# Side chains at the interface of a HicB antitoxin minibinder

The starting design is a 69-residue minibinder with three helices, the second of which lies against its target, a type II toxin-antitoxin system HicB family antitoxin from Acetobacteraceae.

Target sequence: MKYAYPVTLVRNDDDSWTAFFDGLSGATDGKTREECLQEAVDLLVSALTFYVDENKPLPKPEPRRGRPLIAVPVLEAMKFILHDEMIAQKLTNKALGERLGVTETVVRRLRNPLHKSKVEIVERALNVLGIYPILETPS

Starting binder sequence: GEGELRAALRRIAAFAERKFAELPPEEFFKRARRLMYYYLPKQGLNTAENRRIVDEVVEEFRRSYLARQ

Predicted complex (target, then binder):
């Protein structure tokens, strides 16, 4: 699964811009299209985190022609991958915590991008689940 | 009407307070504003005047929240 979502941009009546993601909560704005798109990255992460809070798999992106894709930043995407994989494997925070030697509170924070984590710890959690990410850039 | 919009935005503020309670204040208010701004296009209310009303309600909410800390 790629963690990049199509954004809806609206030019407002005062020439500012509004951005939101179909099926996700919230909107952001900007004085220019580019500023609004930059703000949309943080909006996307925040909106997807509601699924972490509710312990639900993230919605699959549905790319549409003519809409820009907004990518989740790499560390936050790793945390979402951890979250989705824990759900797929039906693994509890407690069970993963036992494998990592940390509390279930620490695990809850590892899978939530609104809490800061060191990339090394998130990668170790993914490795415990058999996930070894390969980082690619678009060609 | 305007009164109904402000009431809806204040309900969104209350929801945001419950949802984002653990975040730093700057992040909290940014996310609350985002939820209020989303209400406008969803309701067909995305006008310059209503965007100003959102910012007024956000500021009102900020002052009330900080006074309670």

On binder helix 2, Arg34 makes a backbone-to-backbone hydrogen bond with target Ala27 and salt bridges with target Glu39 and Asp42. Binder Tyr37 rests on target Asp29, while binder Tyr38 covers target Phe20, Gly26 and Ala27. On the flanks, helix 1 meets target Phe50, and Arg51 of helix 3 pairs with target Asp13 and Asp14.

All structures and effects on binding here are computed, reflecting a prediction model's judgment of the interface rather than any measurement. Each mutant is made from, and compared with, the best design so far, called the reference.

## Y38V/A48K

Q: What happens with valine at binder position 38 and lysine at 48?

A: The calculation strongly disfavors the pair. Binder Tyr38 lay against the target loop around Gly26, and Ala48 hydrogen-bonded through its backbone to target Asp13. The mutant cannot be placed reliably, so its contacts cannot tell us which substitution matters.

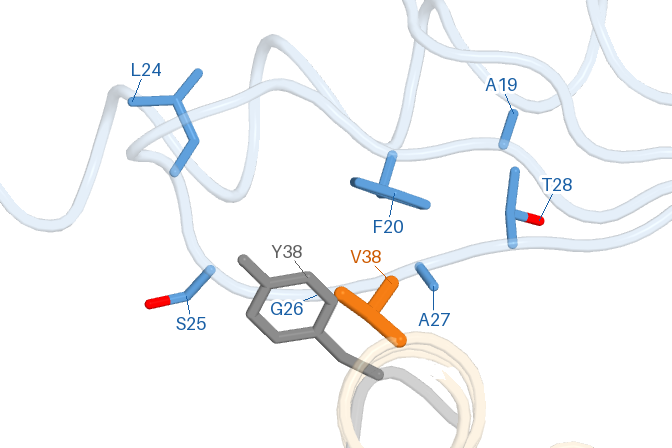
Y38V overlaid on the reference pose near target Phe20, Gly26 and Ala27, with the old side chain gray, the new one orange and target residues blue. Each close-up shows one of several predicted models, with close polar atoms joined by dashes; the text goes by what most predictions agree on, which may be fewer bonds.

## R33I/Y38M

Q: What about isoleucine at 33 with methionine at 38?

A: This mutant is also heavily disfavored. It gives up binder Arg33, the salt-bridge partner of target Asp29, along with the ring at 38. Its position on the target is uncertain, and the two effects cannot be separated.

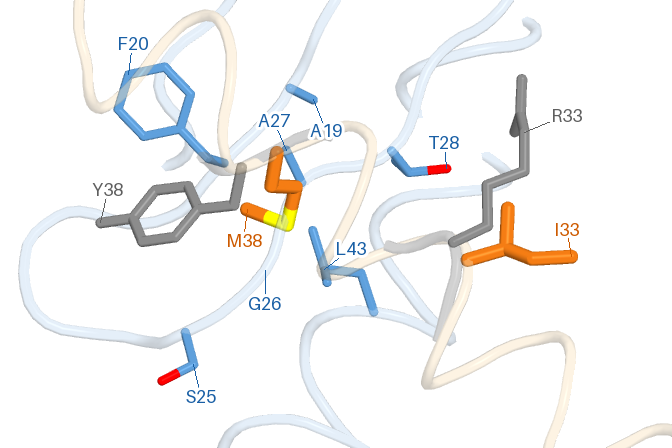
R33I/Y38M overlaid on the reference pose near target Phe20, Ala27 and Thr28.

## R34I

Q: How does isoleucine compare with binder Arg34?

A: It is disfavored. The backbone bond to target Ala27 and contact with Leu43 survive, and target Gly26 is now touched, but the salt bridges to Glu39 and Asp42 disappear. Binder Tyr38 also loses some packing. A short, branched side chain probably spans this site poorly.

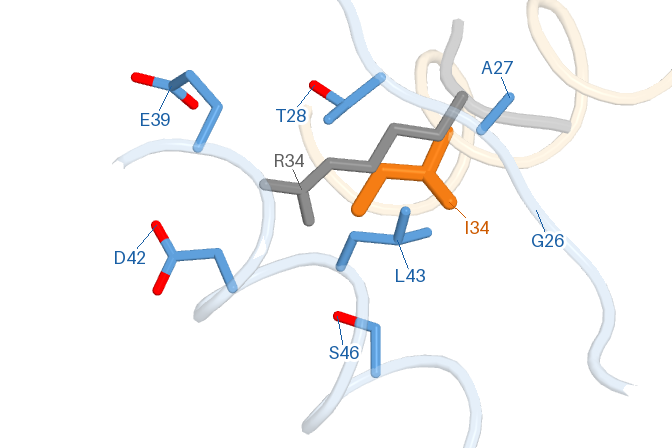
R34I beside target Ala27, Glu39, Asp42 and Leu43.

## Y37L

Q: What if binder Tyr37 becomes leucine?

A: The calculation strongly favors it, and this mutant becomes the reference. Tyrosine met only target Asp29, whereas leucine lies along Ala27, Thr28 and Asp29. The compact aliphatic group seems to fit better where the target's loop turns into a strand.

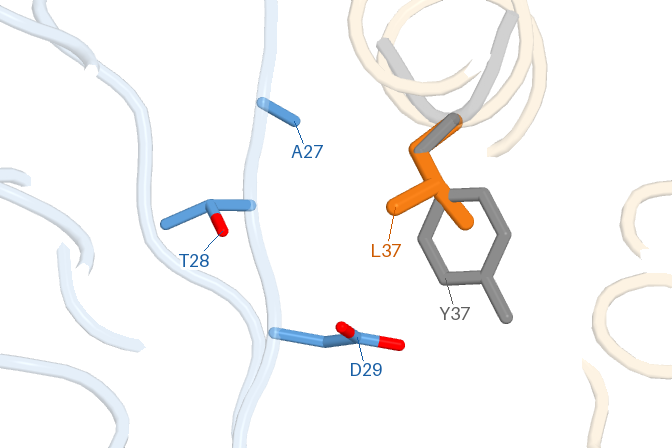
Y37L beside target Ala27, Thr28 and Asp29.

## Y38T

Q: What does threonine do at binder position 38?

A: It is disfavored by a wide margin. In the reference, Tyr38 touches target Phe20 and Ser25 through Ala27, and hydrogen-bonds to the Leu24 backbone. Threonine bonds to the target backbone at Gly26 and Ala27 but packs only against Gly26, while binder Leu37 loses target Asp29. The new polar contacts apparently fail to offset this rearrangement.

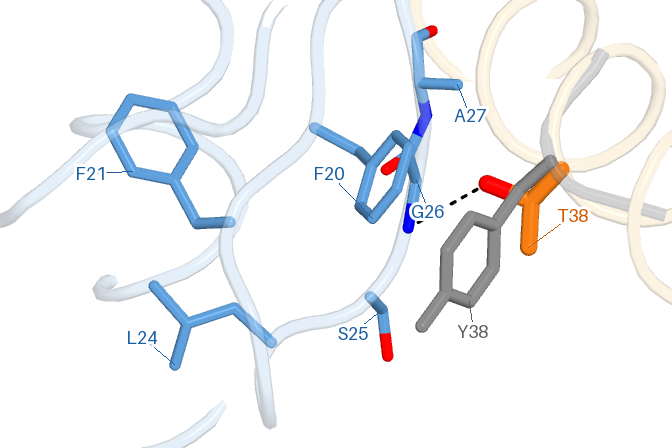
Y38T near target Phe20 and Leu24 through Ala27.

## R34F

Q: And if binder Arg34 becomes phenylalanine?

A: The substitution is favored and carried forward. The salt bridge to target Asp42 and hydrogen bond to Ser46 go, but the ring lies against target Thr28, Asp42, Leu43 and Ser46, with the backbone bond intact. Filling this site may matter more than pairing charges. Elsewhere, binder Lys19 and Glu22 gain salt bridges to target Asp53 and Arg108, respectively, although packing on target Phe20 is lost.

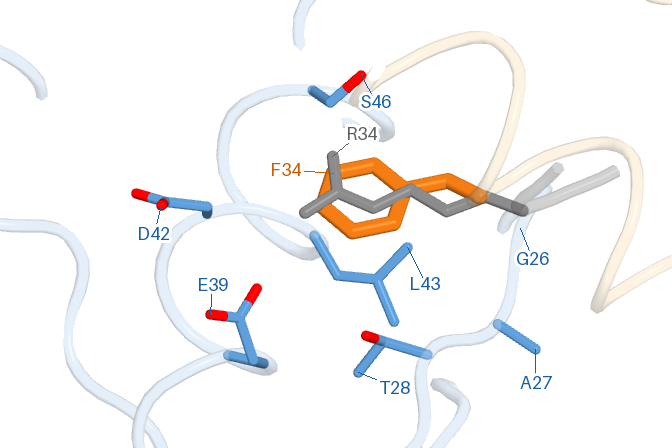
R34F among target Thr28, Asp42, Leu43 and Ser46.

## F34H/Y38N

Q: How do histidine at 34 and asparagine at 38 fare together?

A: They are disfavored. Binder His34 retains the backbone bond and target Leu43 but loses Thr28, Asp42 and Ser46, and binder Asn38 lacks tyrosine's contact with target Ser25. Reduced packing at 34 is a plausible cause, though neither substitution is isolated.

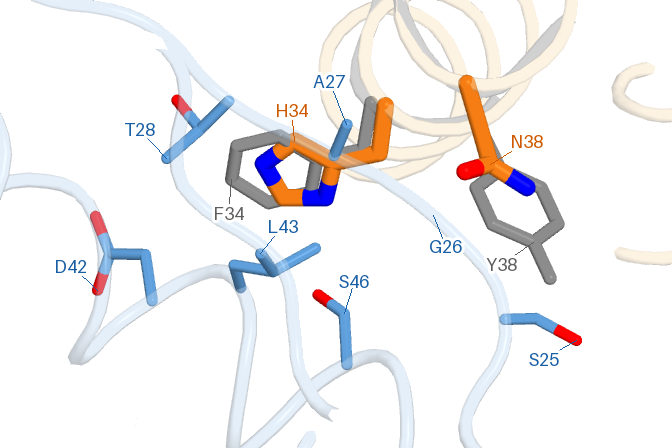
F34H/Y38N near target Ser25, Ala27, Asp42 and Leu43.

## F34L

Q: What about leucine in place of binder Phe34?

A: The calculation disfavors it. Leucine keeps the backbone bond and touches target Thr28 and Leu43, but no longer Asp42 or Ser46. This suggests that the site rewards reach as well as hydrophobicity.

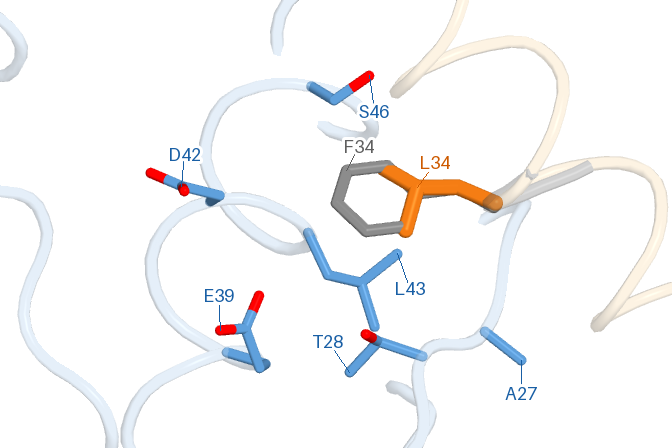
F34L among target Thr28, Asp42, Leu43 and Ser46.

## T47H

Q: What follows when binder Thr47, in a loop, becomes histidine?

A: The prediction hardly moves, and the reference stays. Either residue only grazes target Asp13, so this side chain probably contributes little.

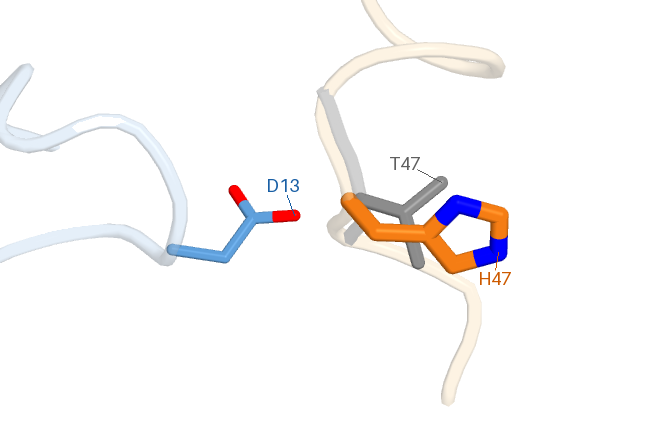
T47H near target Asp13.

## F34Y

Q: What does adding a hydroxyl to binder Phe34 do?

A: The calculation is essentially indifferent, so phenylalanine stays. Tyrosine preserves the ring's contacts and adds packing and a hydrogen bond with target Glu39. That bond may only repay the cost of removing the hydroxyl from water.

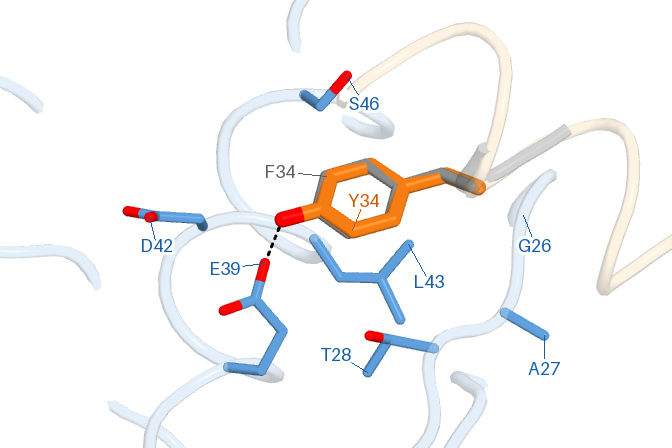
F34Y beside target Thr28, Glu39, Asp42 and Leu43.

## E22Q/L37H

Q: How does the binder fare with glutamine at 22 and histidine at 37?

A: This combination is disfavored. Binder Glu22 had a salt bridge to target Arg108 and a hydrogen bond to His115, while neutral glutamine merely brushes His115. Binder His37 keeps target Ala27 but loses Thr28 and Asp29. Either loss could explain the result.

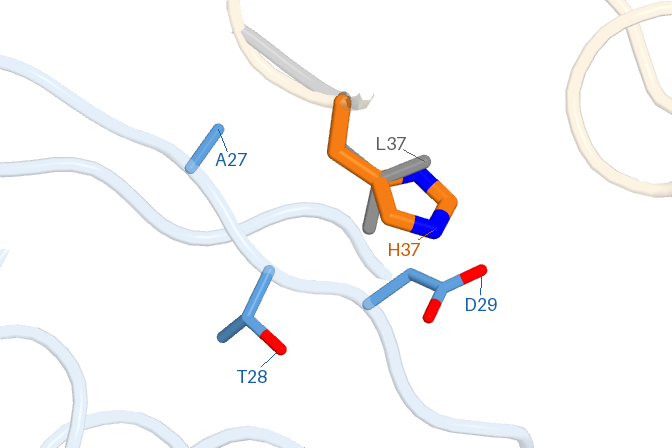
L37H beside target Ala27, Thr28 and Asp29.

## F20Y/P41V

Q: What if binder Phe20 becomes tyrosine and Pro41 becomes valine?

A: The calculation favors the pair, and both enter the reference. Binder Tyr20 keeps target Leu114 but leaves Phe50. Binder Val41 meets target Phe20, where proline no longer had a steady contact. Replacing proline also restores a backbone NH, which might steady helix 2, but neither substitution can be credited alone.

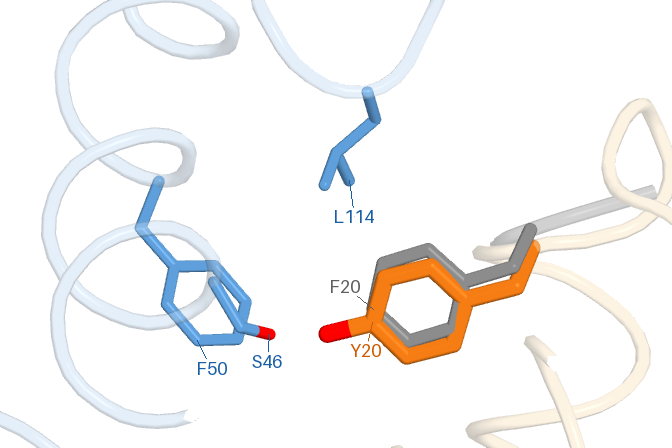
Binder F20Y near target Ser46, Phe50 and Leu114.

## K19Q

Q: What happens when glutamine replaces binder Lys19?

A: The result is about even, and lysine remains. Contact with target Phe50 persists, and the salt bridge to target Asp53 becomes a hydrogen bond, which seems to serve as well.

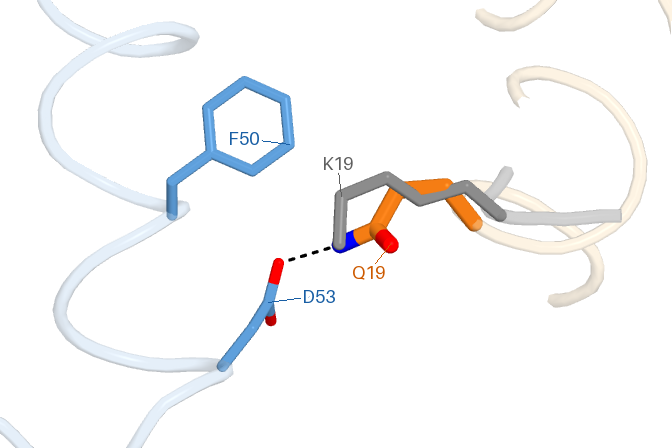
K19Q beside target Phe50 and Asp53.

## Y20F/R51G

Q: What about restoring phenylalanine at binder position 20, with glycine at 51?

A: Together they are disfavored. The ring regains target Phe50, but glycine gives up arginine's packing on target Asn12 and its salt bridges to Asp13 and Asp14. Releasing this acidic loop is a likely cost, although position 20 may contribute.

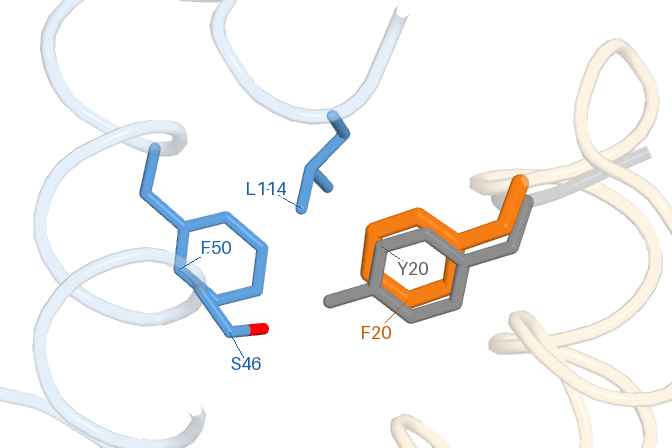
Y20F near target Ser46, Phe50 and Leu114.

## R11E

Q: What does reversing the charge of binder Arg11 do?

A: The calculation shows no real preference, and arginine is kept. Neither side chain holds a lasting contact with the target, which probably explains the tolerance.

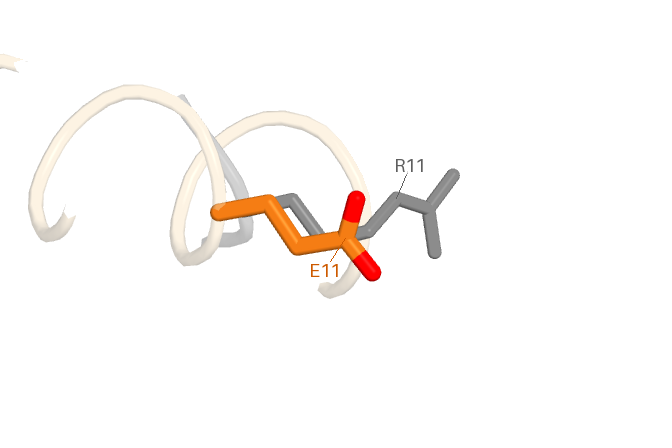
R11E, with no target residue near enough to be drawn.

## A48L

Q: How does leucine compare with binder Ala48?

A: The two come out roughly level, so alanine stays. Both bond through the backbone to target Asp13 and touch Asp14, and the extra bulk finds no new partner.

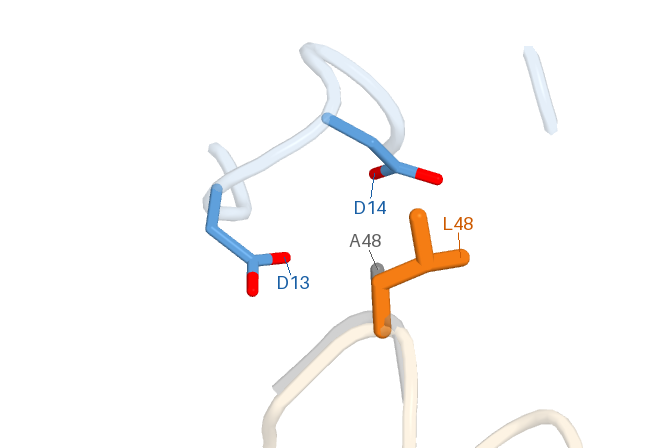
A48L beside target Asp13 and Asp14.

## F28L/Y38G

Q: What happens with leucine at binder position 28 and glycine at 38?

A: This mutant is favored and becomes the reference. Position 28 has no steady target contact before or after. Binder Tyr38 rested on target Ser25 and Gly26, whereas glycine only skims Gly26 and Ala27. Binder Phe15 gains target Phe50, while binder Arg31 loses target Leu114. These contacts do not readily explain the gain, and neither substitution is tested alone.

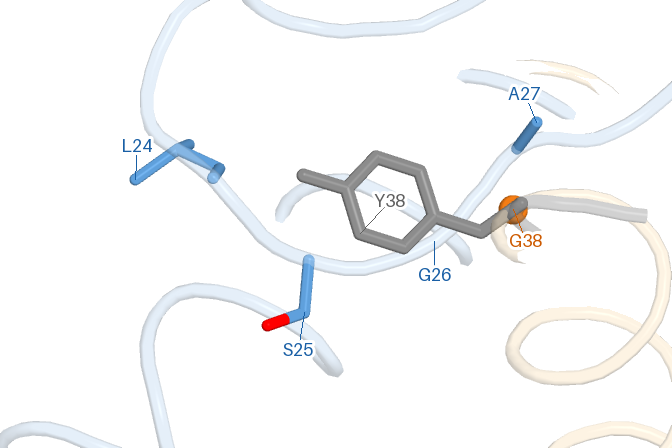
Y38G beside target Leu24 through Ala27.

## Y37L/R34F/F20Y/P41V/F28L/Y38G

The best design overall carries these six substitutions. The calculation strongly favors it over the start and predicts its interface with confidence.

Final binder sequence: GEGELRAALRRIAAFAERKYAELPPEELFKRARFLMLGYLVKQGLNTAENRRIVDEVVEEFRRSYLARQ

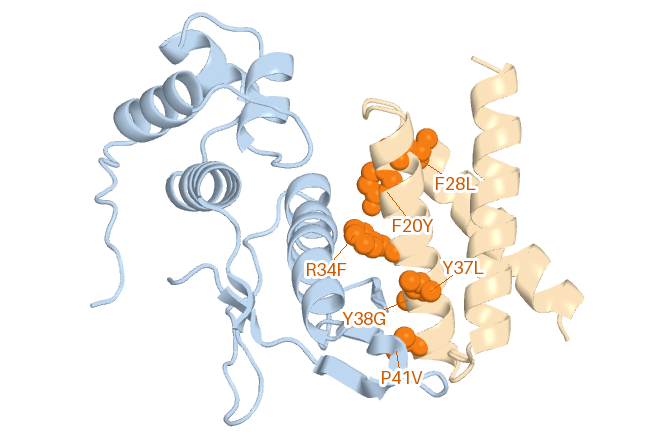
The final complex, with the target pale blue, the binder pale orange and side chains that differ from the start as orange spheres.

## What this target wants from a binder

The predictions favor an interface centered on binder helix 2. Position 34 does best with phenylalanine or tyrosine, spanning target Thr28, Asp42, Leu43 and Ser46 while its backbone bonds to Ala27. Position 37 does best with leucine along target Ala27 to Asp29. Nearby, binder Lys30 pairs with target Glu39 and Asp42, and binder Arg33 with target Asp29.

At the edges, the favored design matches charges, with binder Arg51 facing target Asp13 and Asp14 and binder Glu22 facing target Arg108. Lysine or glutamine at binder position 19 suits target Asp53. Binder Tyr20 and Val41, favored jointly, cover target Leu114 and Phe20.

The predictions argue against smaller aliphatic residues at 34 and tyrosine at 37. On the evidence of double mutants only, they also discourage histidine at either site and removing the charges at 22 or 51. Position 38 follows no simple size rule: threonine is strongly disfavored, and valine, methionine and asparagine appear only in disfavored pairs, yet glycine is favored alongside binder Leu28 in a later reference.